# Editing a minibinder against the toxin RelE

How can a small protein grip a surface that mixes charge with grease? This site on RelE, an addiction module toxin from Burkholderiales, offers both: the target's Met62, Leu66 and Leu69 lie among lysines, beside a polar loop running through Asp78, Lys80 and Thr81.

Target sequence: MYFLTEIKVSDFSDAGAVAAQGRFKVVSPCADAKRRDSAKVFEAVKGLQGNDQRQALLGLKMLLKLAQLGKPFNQLVDKKTVHEAFDSFYCDVTKKNETVWRYRHGDIRILFYYAADKVVLLTHTLPKRTDKLSAKDINQAKQAVVDFLTASRTAAGLQWIE

Starting binder, 94 residues: GETISERLKRKLKKLKSLHQELLDIGDPNSPEFKEIVKELEEVMASDLEDEEDNYSPEEDDKYLKLVELAIDIRIGPSKETLEEAKKKFKDILS

The predicted pose of the binder on its target:
Amino acid sequence: MYFLTEIKVSDFSDAGAVAAQGRFKVVSPCADAKRRDSAKVFEAVKGLQGNDQRQALLGLKMLLKLAQLGKPFNQLVDKKTVHEAFDSFYCDVTKKNETVWRYRHGDIRILFYYAADKVVLLTHTLPKRTDKLSAKDINQAKQAVVDFLTASRTAAGLQWIE
Amino acid sequence: GETISERLKRKLKKLKSLHQELLDIGDPNSPEFKEIVKELEEVMASDLEDEEDNYSPEEDDKYLKLVELAIDIRIGPSKETLEEAKKKFKDILS
């Protein structure tokens, strides 16, 4: 079972939040099958403090705005904002190379994956502590993609949390 | 070559010019407006430098404001949005 929730501008709500047209659906894995507030992206933001937390919230809001434009993010902004997070890796589930991307807002990095059907999977969020991703971060991102792709092969494998 | 700061300033100047054209055209549904939006997208997607963050904190702040401004224009272009963007470009370039 792989539990997912859609991340919406209303999750970070202020007056004037833009209604999503659903061009790209931005999603996060959930740890708890019954609670969307267990989304890994929310837990990551809660774990940040001060300006890092503020930048993560602003970065997520901007990423959600990008998703409304309906084009891959790397076609809308330059490499300072969006580029491949690390070299593509071969995925046994799909029998092809898969790519994890990095979105940057200030000192915050959000790793994501373009899935089928206009879905963007957020794998995890990091403060920028060094210039390079650790092997642990890379492996976690790869595993998140593999788990998602494995689950998506069956009708009951993905569970959407409202 | 051109330094990172000079490329950022040139990119900001170009975006300011394109934004003024959108304001002058006014009608978001016109073919002319749509053509300028496409050029705006191309300028935003053009690379400034390599992958590494070589910006100073001041330069990075200007870059983040530029990214936000360009996204807001593309999501919901209106006369009010374009007028606010014009003020923000002035602040960024000062």

All structures and binding effects here are computed, not measured. Each variant is built on and compared with the baseline, the best design so far.

## Variant 1

Problem: With E51D/E52D, is the binder predicted to hold the target more firmly?

Solution: Yes, more firmly. In the binder's loop, Glu51 rests against target His83, whereas the shorter Asp51 only grazes target Lys80. Binder Asp52 brushes target Lys80 and Lys128. Both edits preserve negative charge, and these faint contacts do not explain the gain. This variant becomes the baseline.

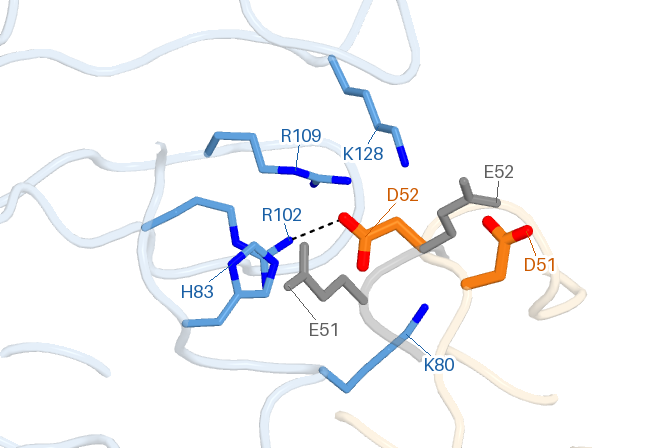
E51D/E52D near target Lys80, His83 and Lys128, with old side chains gray (overlaid on the new pose), new ones orange and target residues blue. Only one of the repeated predictions is pictured each time, with dashes for its possible hydrogen bonds; some don't hold up in repeat predictions, and the text doesn't count them.

## Variant 2

Problem: Does D52A leave predicted binding intact?

Solution: Yes, essentially untouched. Binder Ala52 trades light contacts for packing and a backbone hydrogen bond with target Lys80. Binder Asp60 switches its salt bridge from target Arg104 to Lys80, while binder Asp53 picks up Arg104. The loop's acids seem able to cover for one another. The baseline stays.

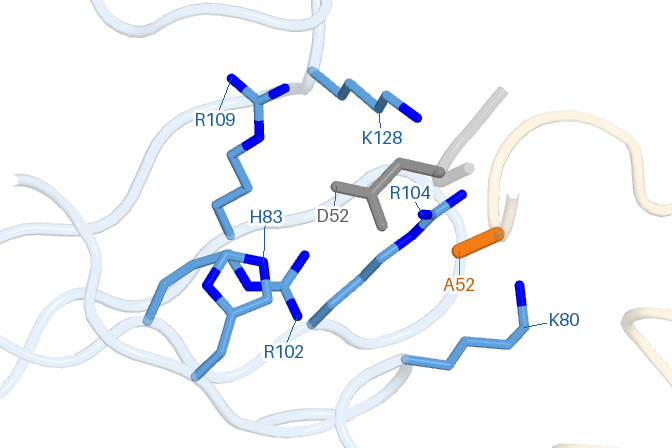
D52A with target Lys80, Arg104 and Lys128.

## Variant 3

Problem: If the binder carries D53K/Y63D, does predicted binding get stronger?

Solution: No, it weakens sharply, and no reliable pose emerges. In the baseline, Tyr63 on binder helix 3 hydrogen-bonds to target Asp78 and Thr81 and lies against Asp78 and Lys80. Aspartate there may repel target Asp78. Binder Lys53 could relieve a repulsion with target Asp131, but the edits cannot be judged separately.

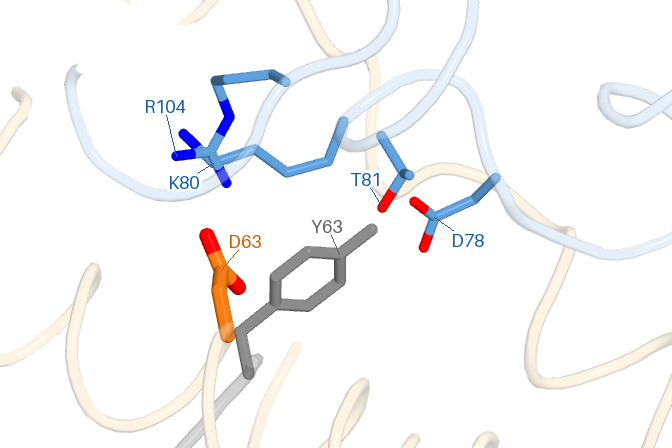
Y63D overlaid on the baseline pose, with target Asp78, Lys80 and Thr81.

## Variant 4

Problem: Which is predicted to bind more tightly, Y63Q/I75E or the baseline?

Solution: The baseline, by far; the variant cannot be placed with confidence. The binder loses the Tyr63 ring and also Ile75, which leans on target Lys65 and Leu69. A carboxylate probably suits that leucine poorly, though either edit could be responsible.

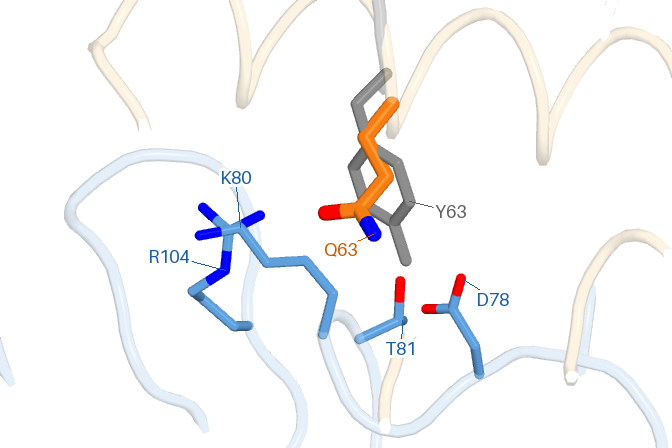
Y63Q overlaid on the baseline pose, with target Asp78, Lys80 and Thr81.

## Variant 5

Problem: Is a firmer hold predicted with A45N/L64Y?

Solution: No, about as firm as before. On binder helix 2, Asn45 settles against target Gln75, which alanine only skims. Binder Tyr64 keeps leucine's contact with target His105, adding packing and a hydrogen bond to the backbone of target Gly106. The extra contacts bring no net benefit, so the baseline stays.

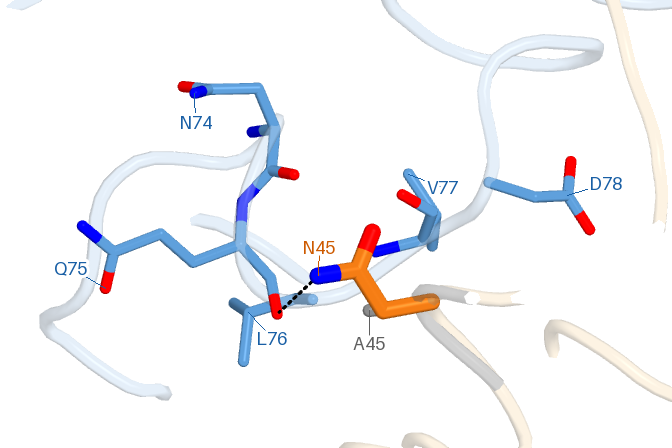
A45N beside target Asn74 through Asp78.

## Variant 6

Problem: Does predicted binding survive D52A/R74A?

Solution: Yes, essentially unchanged. Binder Ala52 again meets target Lys80. On binder helix 3, Ala74 still touches target Leu69 as arginine does, suggesting that this contact needs no positive charge. Neither edit is kept.

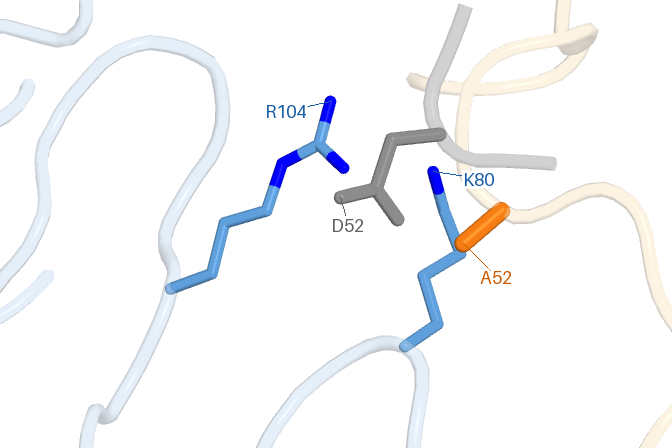
D52A with target Lys80 and Arg104, the old binder overlaid on the new pose.

## Variant 7

Problem: If the binder carries K11Y, does predicted binding strengthen?

Solution: No, it weakens greatly. Lys11 on binder helix 1 forms a salt bridge with target Asp78, whereas tyrosine offers a neutral hydrogen bond. Binder Tyr63 also loses its bond to the backbone of target Thr81. The missing charge pair plausibly costs binding when nothing compensates.

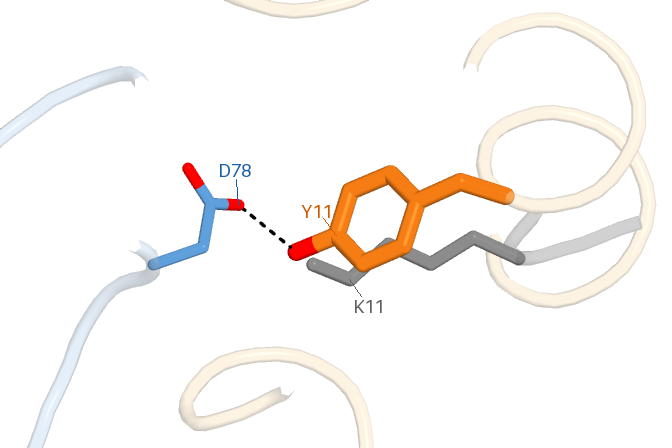
K11Y with target Asp78.

## Variant 8

Problem: Which is predicted to bind more tightly, K11Y/V67M or the baseline?

Solution: Neither; they look equivalent. Binder Tyr11 has no lasting target contact, but Met67 on helix 3 packs against target Val77, which valine scarcely reaches. The binder's loop also gains salt bridges to target Arg104. Comparison with K11Y alone suggests that V67M compensates, perhaps through its longer nonpolar side chain. The baseline stays.

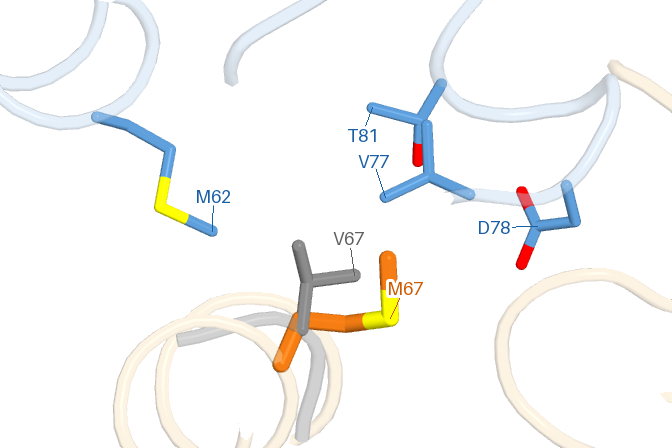
V67M with target Met62, Val77 and Thr81.

## Variant 9

Problem: With D52K/E68K, is the binder expected to hold on more firmly?

Solution: No, far less firmly, with no dependable pose. Glu68 on binder helix 3 normally lies against target Met62 and pairs with target Lys65, while binder Asp52 sits near target Lys80 and Lys128. Both reversals probably set lysine against lysine; their separate costs are unknown.

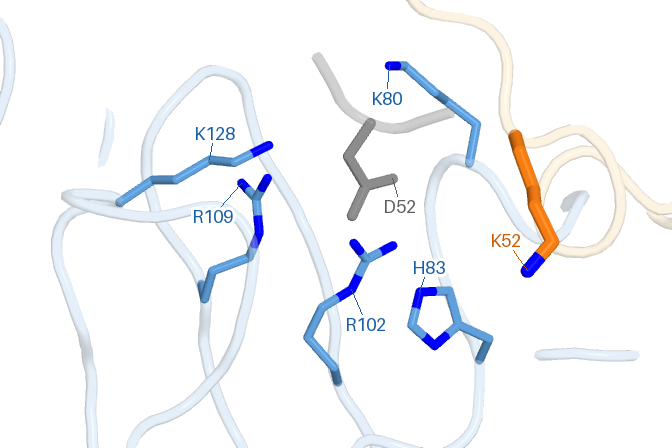
D52K overlaid on the baseline pose, with target Lys80, Arg102 and Lys128.

## Variant 10

Problem: Does Y63Q leave predicted binding intact?

Solution: No, it impairs binding severely. Binder Gln63 still hydrogen-bonds to target Asp78 and Thr81 and touches Lys80. However, it loses the packing on Asp78 and the bond to Thr81's backbone. The pose shifts, and binder Glu68 parts from target Lys65. Polar groups alone apparently cannot replace the rigid ring.

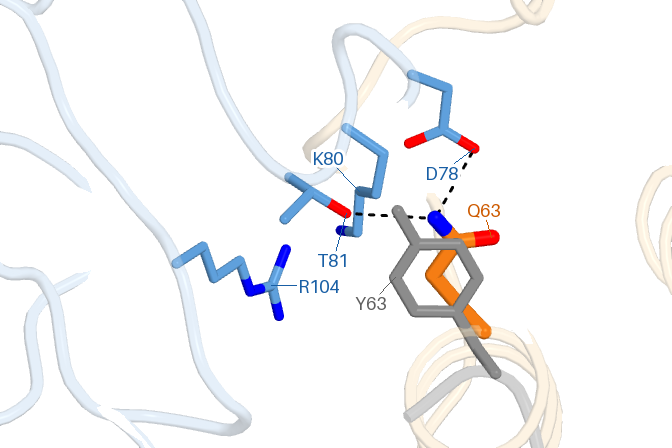
Y63Q with target Asp78, Lys80 and Thr81.

## Variant 11

Problem: Would V67D/E68W strengthen predicted binding?

Solution: No, binding falls steeply and the pose is unresolved. Binder Asp67 would put charge near target Val77, while binder Trp68 would replace the acid paired with target Lys65 with a bulky ring. Either could do the damage.

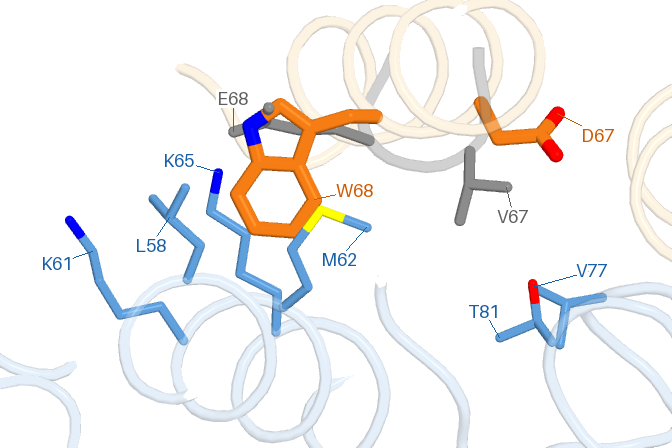
V67D/E68W overlaid on the baseline pose, with target Met62, Lys65 and Val77.

## Variant 12

Problem: Which is expected to bind more tightly, Y63D/I71K or the baseline?

Solution: The baseline, by a wide margin; the variant has no trustworthy pose. Besides losing Tyr63, the binder gives up Ile71, which nestles against target Lys65 and Leu66. Lysine there probably faces both a like charge and a greasy surface, but its effect is not isolated.

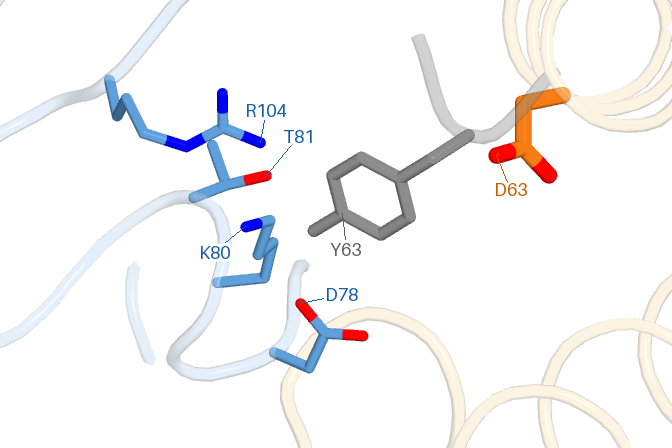
Y63D overlaid on the baseline pose, with target Asp78, Lys80 and Thr81.

## Variant 13

Problem: With Y63N, is the modelled hold firmer?

Solution: No, less firm. Of tyrosine's contacts, binder Asn63 retains only a hydrogen bond to target Thr81. The pose moves, and binder Tyr55 now bonds to target Asp78. That substitute may explain why the loss is milder than with glutamine.

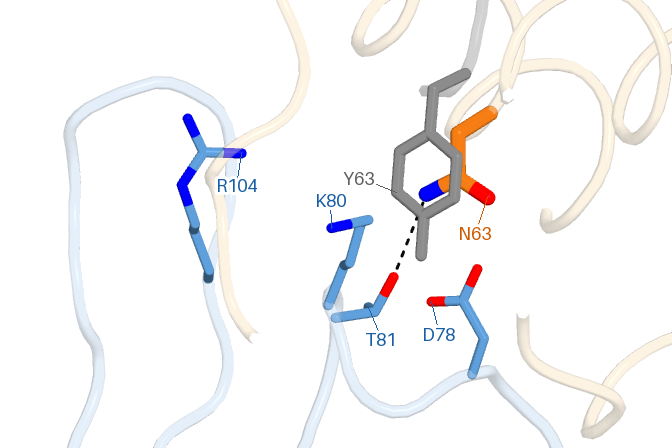
Y63N with target Asp78, Lys80 and Thr81.

## Variant 14

Problem: Does N54E preserve predicted binding?

Solution: Yes, and it improves it. Neither residue at this binder loop position makes steady target contact. Elsewhere, binder Leu48 gains packing and a backbone hydrogen bond with target Lys80, and binder Asp52 pairs with target Arg104, while binder Glu41 leaves target Lys71. Added negative charge may settle the loop against this basic region. This variant becomes the baseline.

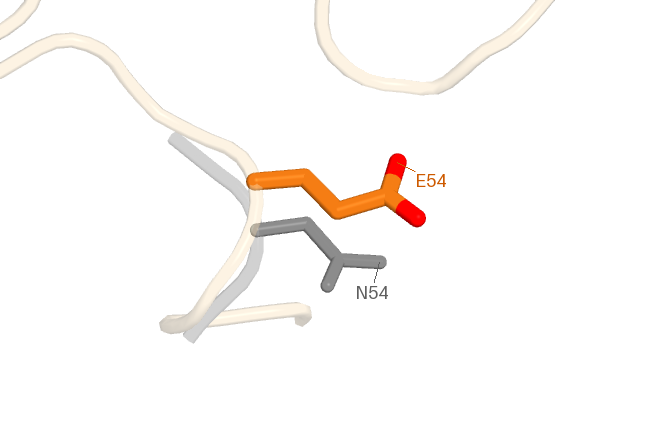
N54E, with no target residue close enough to draw.

## Variant 15

Problem: If the binder carries L64N/K65R, does predicted binding get stronger?

Solution: No, it weakens instead. Binder Asn64 still touches target His105, and binder position 65 stays clear of the target. Backbone hydrogen bonds from binder Met44 and Leu48 to target Asp78 and Lys79 disappear. His105 may prefer a larger, less polar neighbor, though neither edit is tested alone.

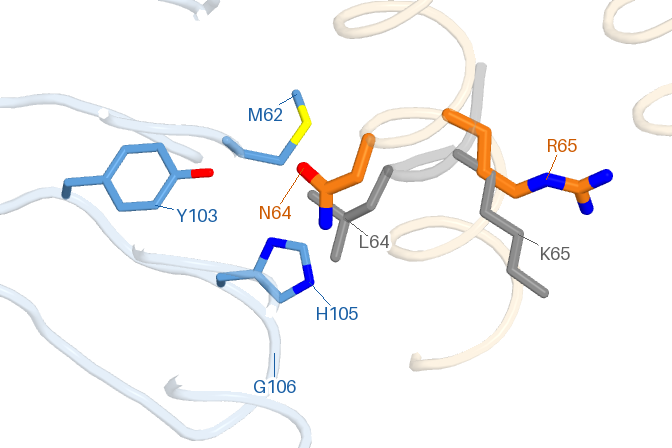
L64N/K65R with target Met62, His105 and Gly106.

## Variant 16

Problem: Which is predicted to bind more tightly, E42K/G76D or the baseline?

Solution: The E42K/G76D variant. Binder position 42, on helix 2, and position 76, in a loop, have no steady target contact before or after. Binder Asp52 even loses its salt bridges to target Arg104 and Lys128, so contacts leave the gain unexplained. Both edits enter the baseline.

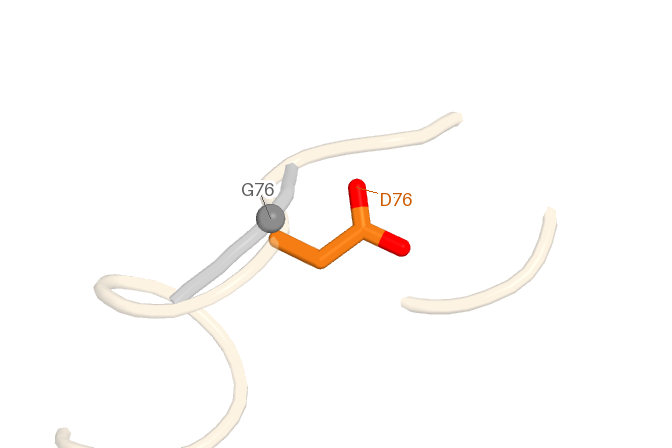
G76D, with no target residue close enough to draw.

## Variant 17

Problem: With S46D/E68D, is a firmer grip predicted?

Solution: No, a looser one. Binder Asp68 keeps the salt bridge to target Lys65 but no longer packs against target Met62. In the binder's loop, Asp46 grazes target Asp78 as serine does, now with a like charge. Lost reach or repulsion could be responsible.

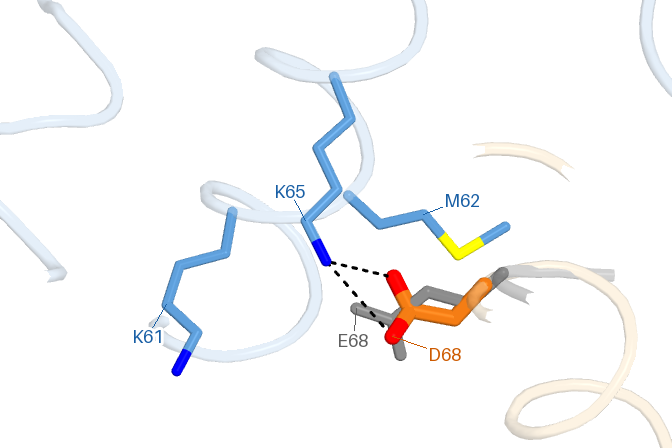
E68D with target Lys61, Met62 and Lys65.

## Variant 18

Problem: Does A45V/I75F leave predicted binding intact?

Solution: Yes, essentially untouched. Binder Val45 turns glancing contacts into packing on target Gln75, Leu76 and Val77. Binder Phe75 keeps isoleucine's contacts with target Gln68 and Leu69 but loses Lys65. The added bulk seems tolerated without net benefit, and the baseline stays.

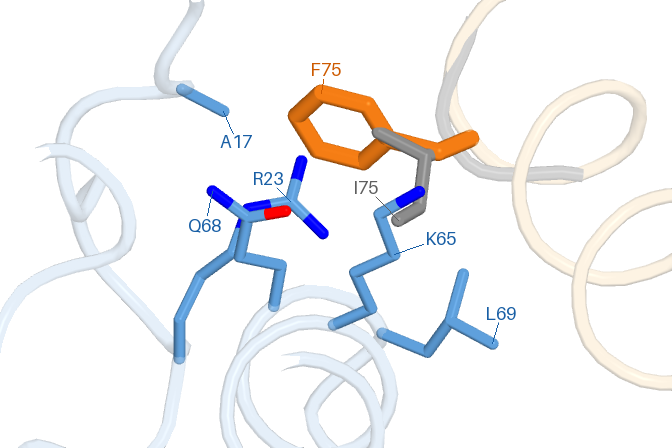
I75F with target Lys65, Gln68 and Leu69.

## What this target wants

The best design, variant 16, carries E42K/E51D/E52D/N54E/G76D. Its modelled interface is confident, and it is predicted to bind far better than the start.

Final sequence: GETISERLKRKLKKLKSLHQELLDIGDPNSPEFKEIVKELEKVMASDLEDDDDEYSPEEDDKYLKLVELAIDIRIDPSKETLEEAKKKFKDILS

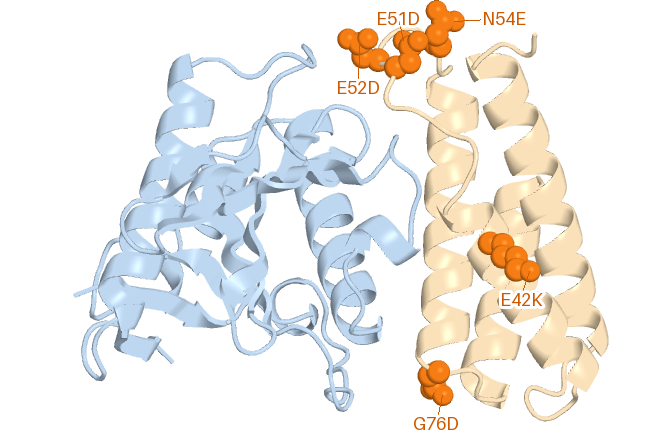
The final complex, with target pale blue, binder pale orange and side chains that differ from the start as orange spheres.

The predictions favor keeping binder Tyr63 and Lys11 at target Asp78, although Met67 can apparently offset losing the lysine. Along binder helix 3, they favor a sizable residue at 64 against target His105, nonpolar side chains at 67, 71 and 75 over the target's Met62, Leu66 and Leu69 patch, and Glu68 reaching both target Met62 and Lys65. These helix preferences rest mostly on paired edits.

They also favor an acidic binder loop: in the final model, Asp50 pairs with target Arg102 and Arg104, while nearby binder Met44 and Leu48 bond backbone to backbone with target Asp78 and Lys79. The changes to avoid are small polar replacements for binder Tyr63, charges on the binder's nonpolar face, and lysines facing the target's own. Extra contacts alone do not ensure stronger predicted binding, and positions away from the interface can matter too.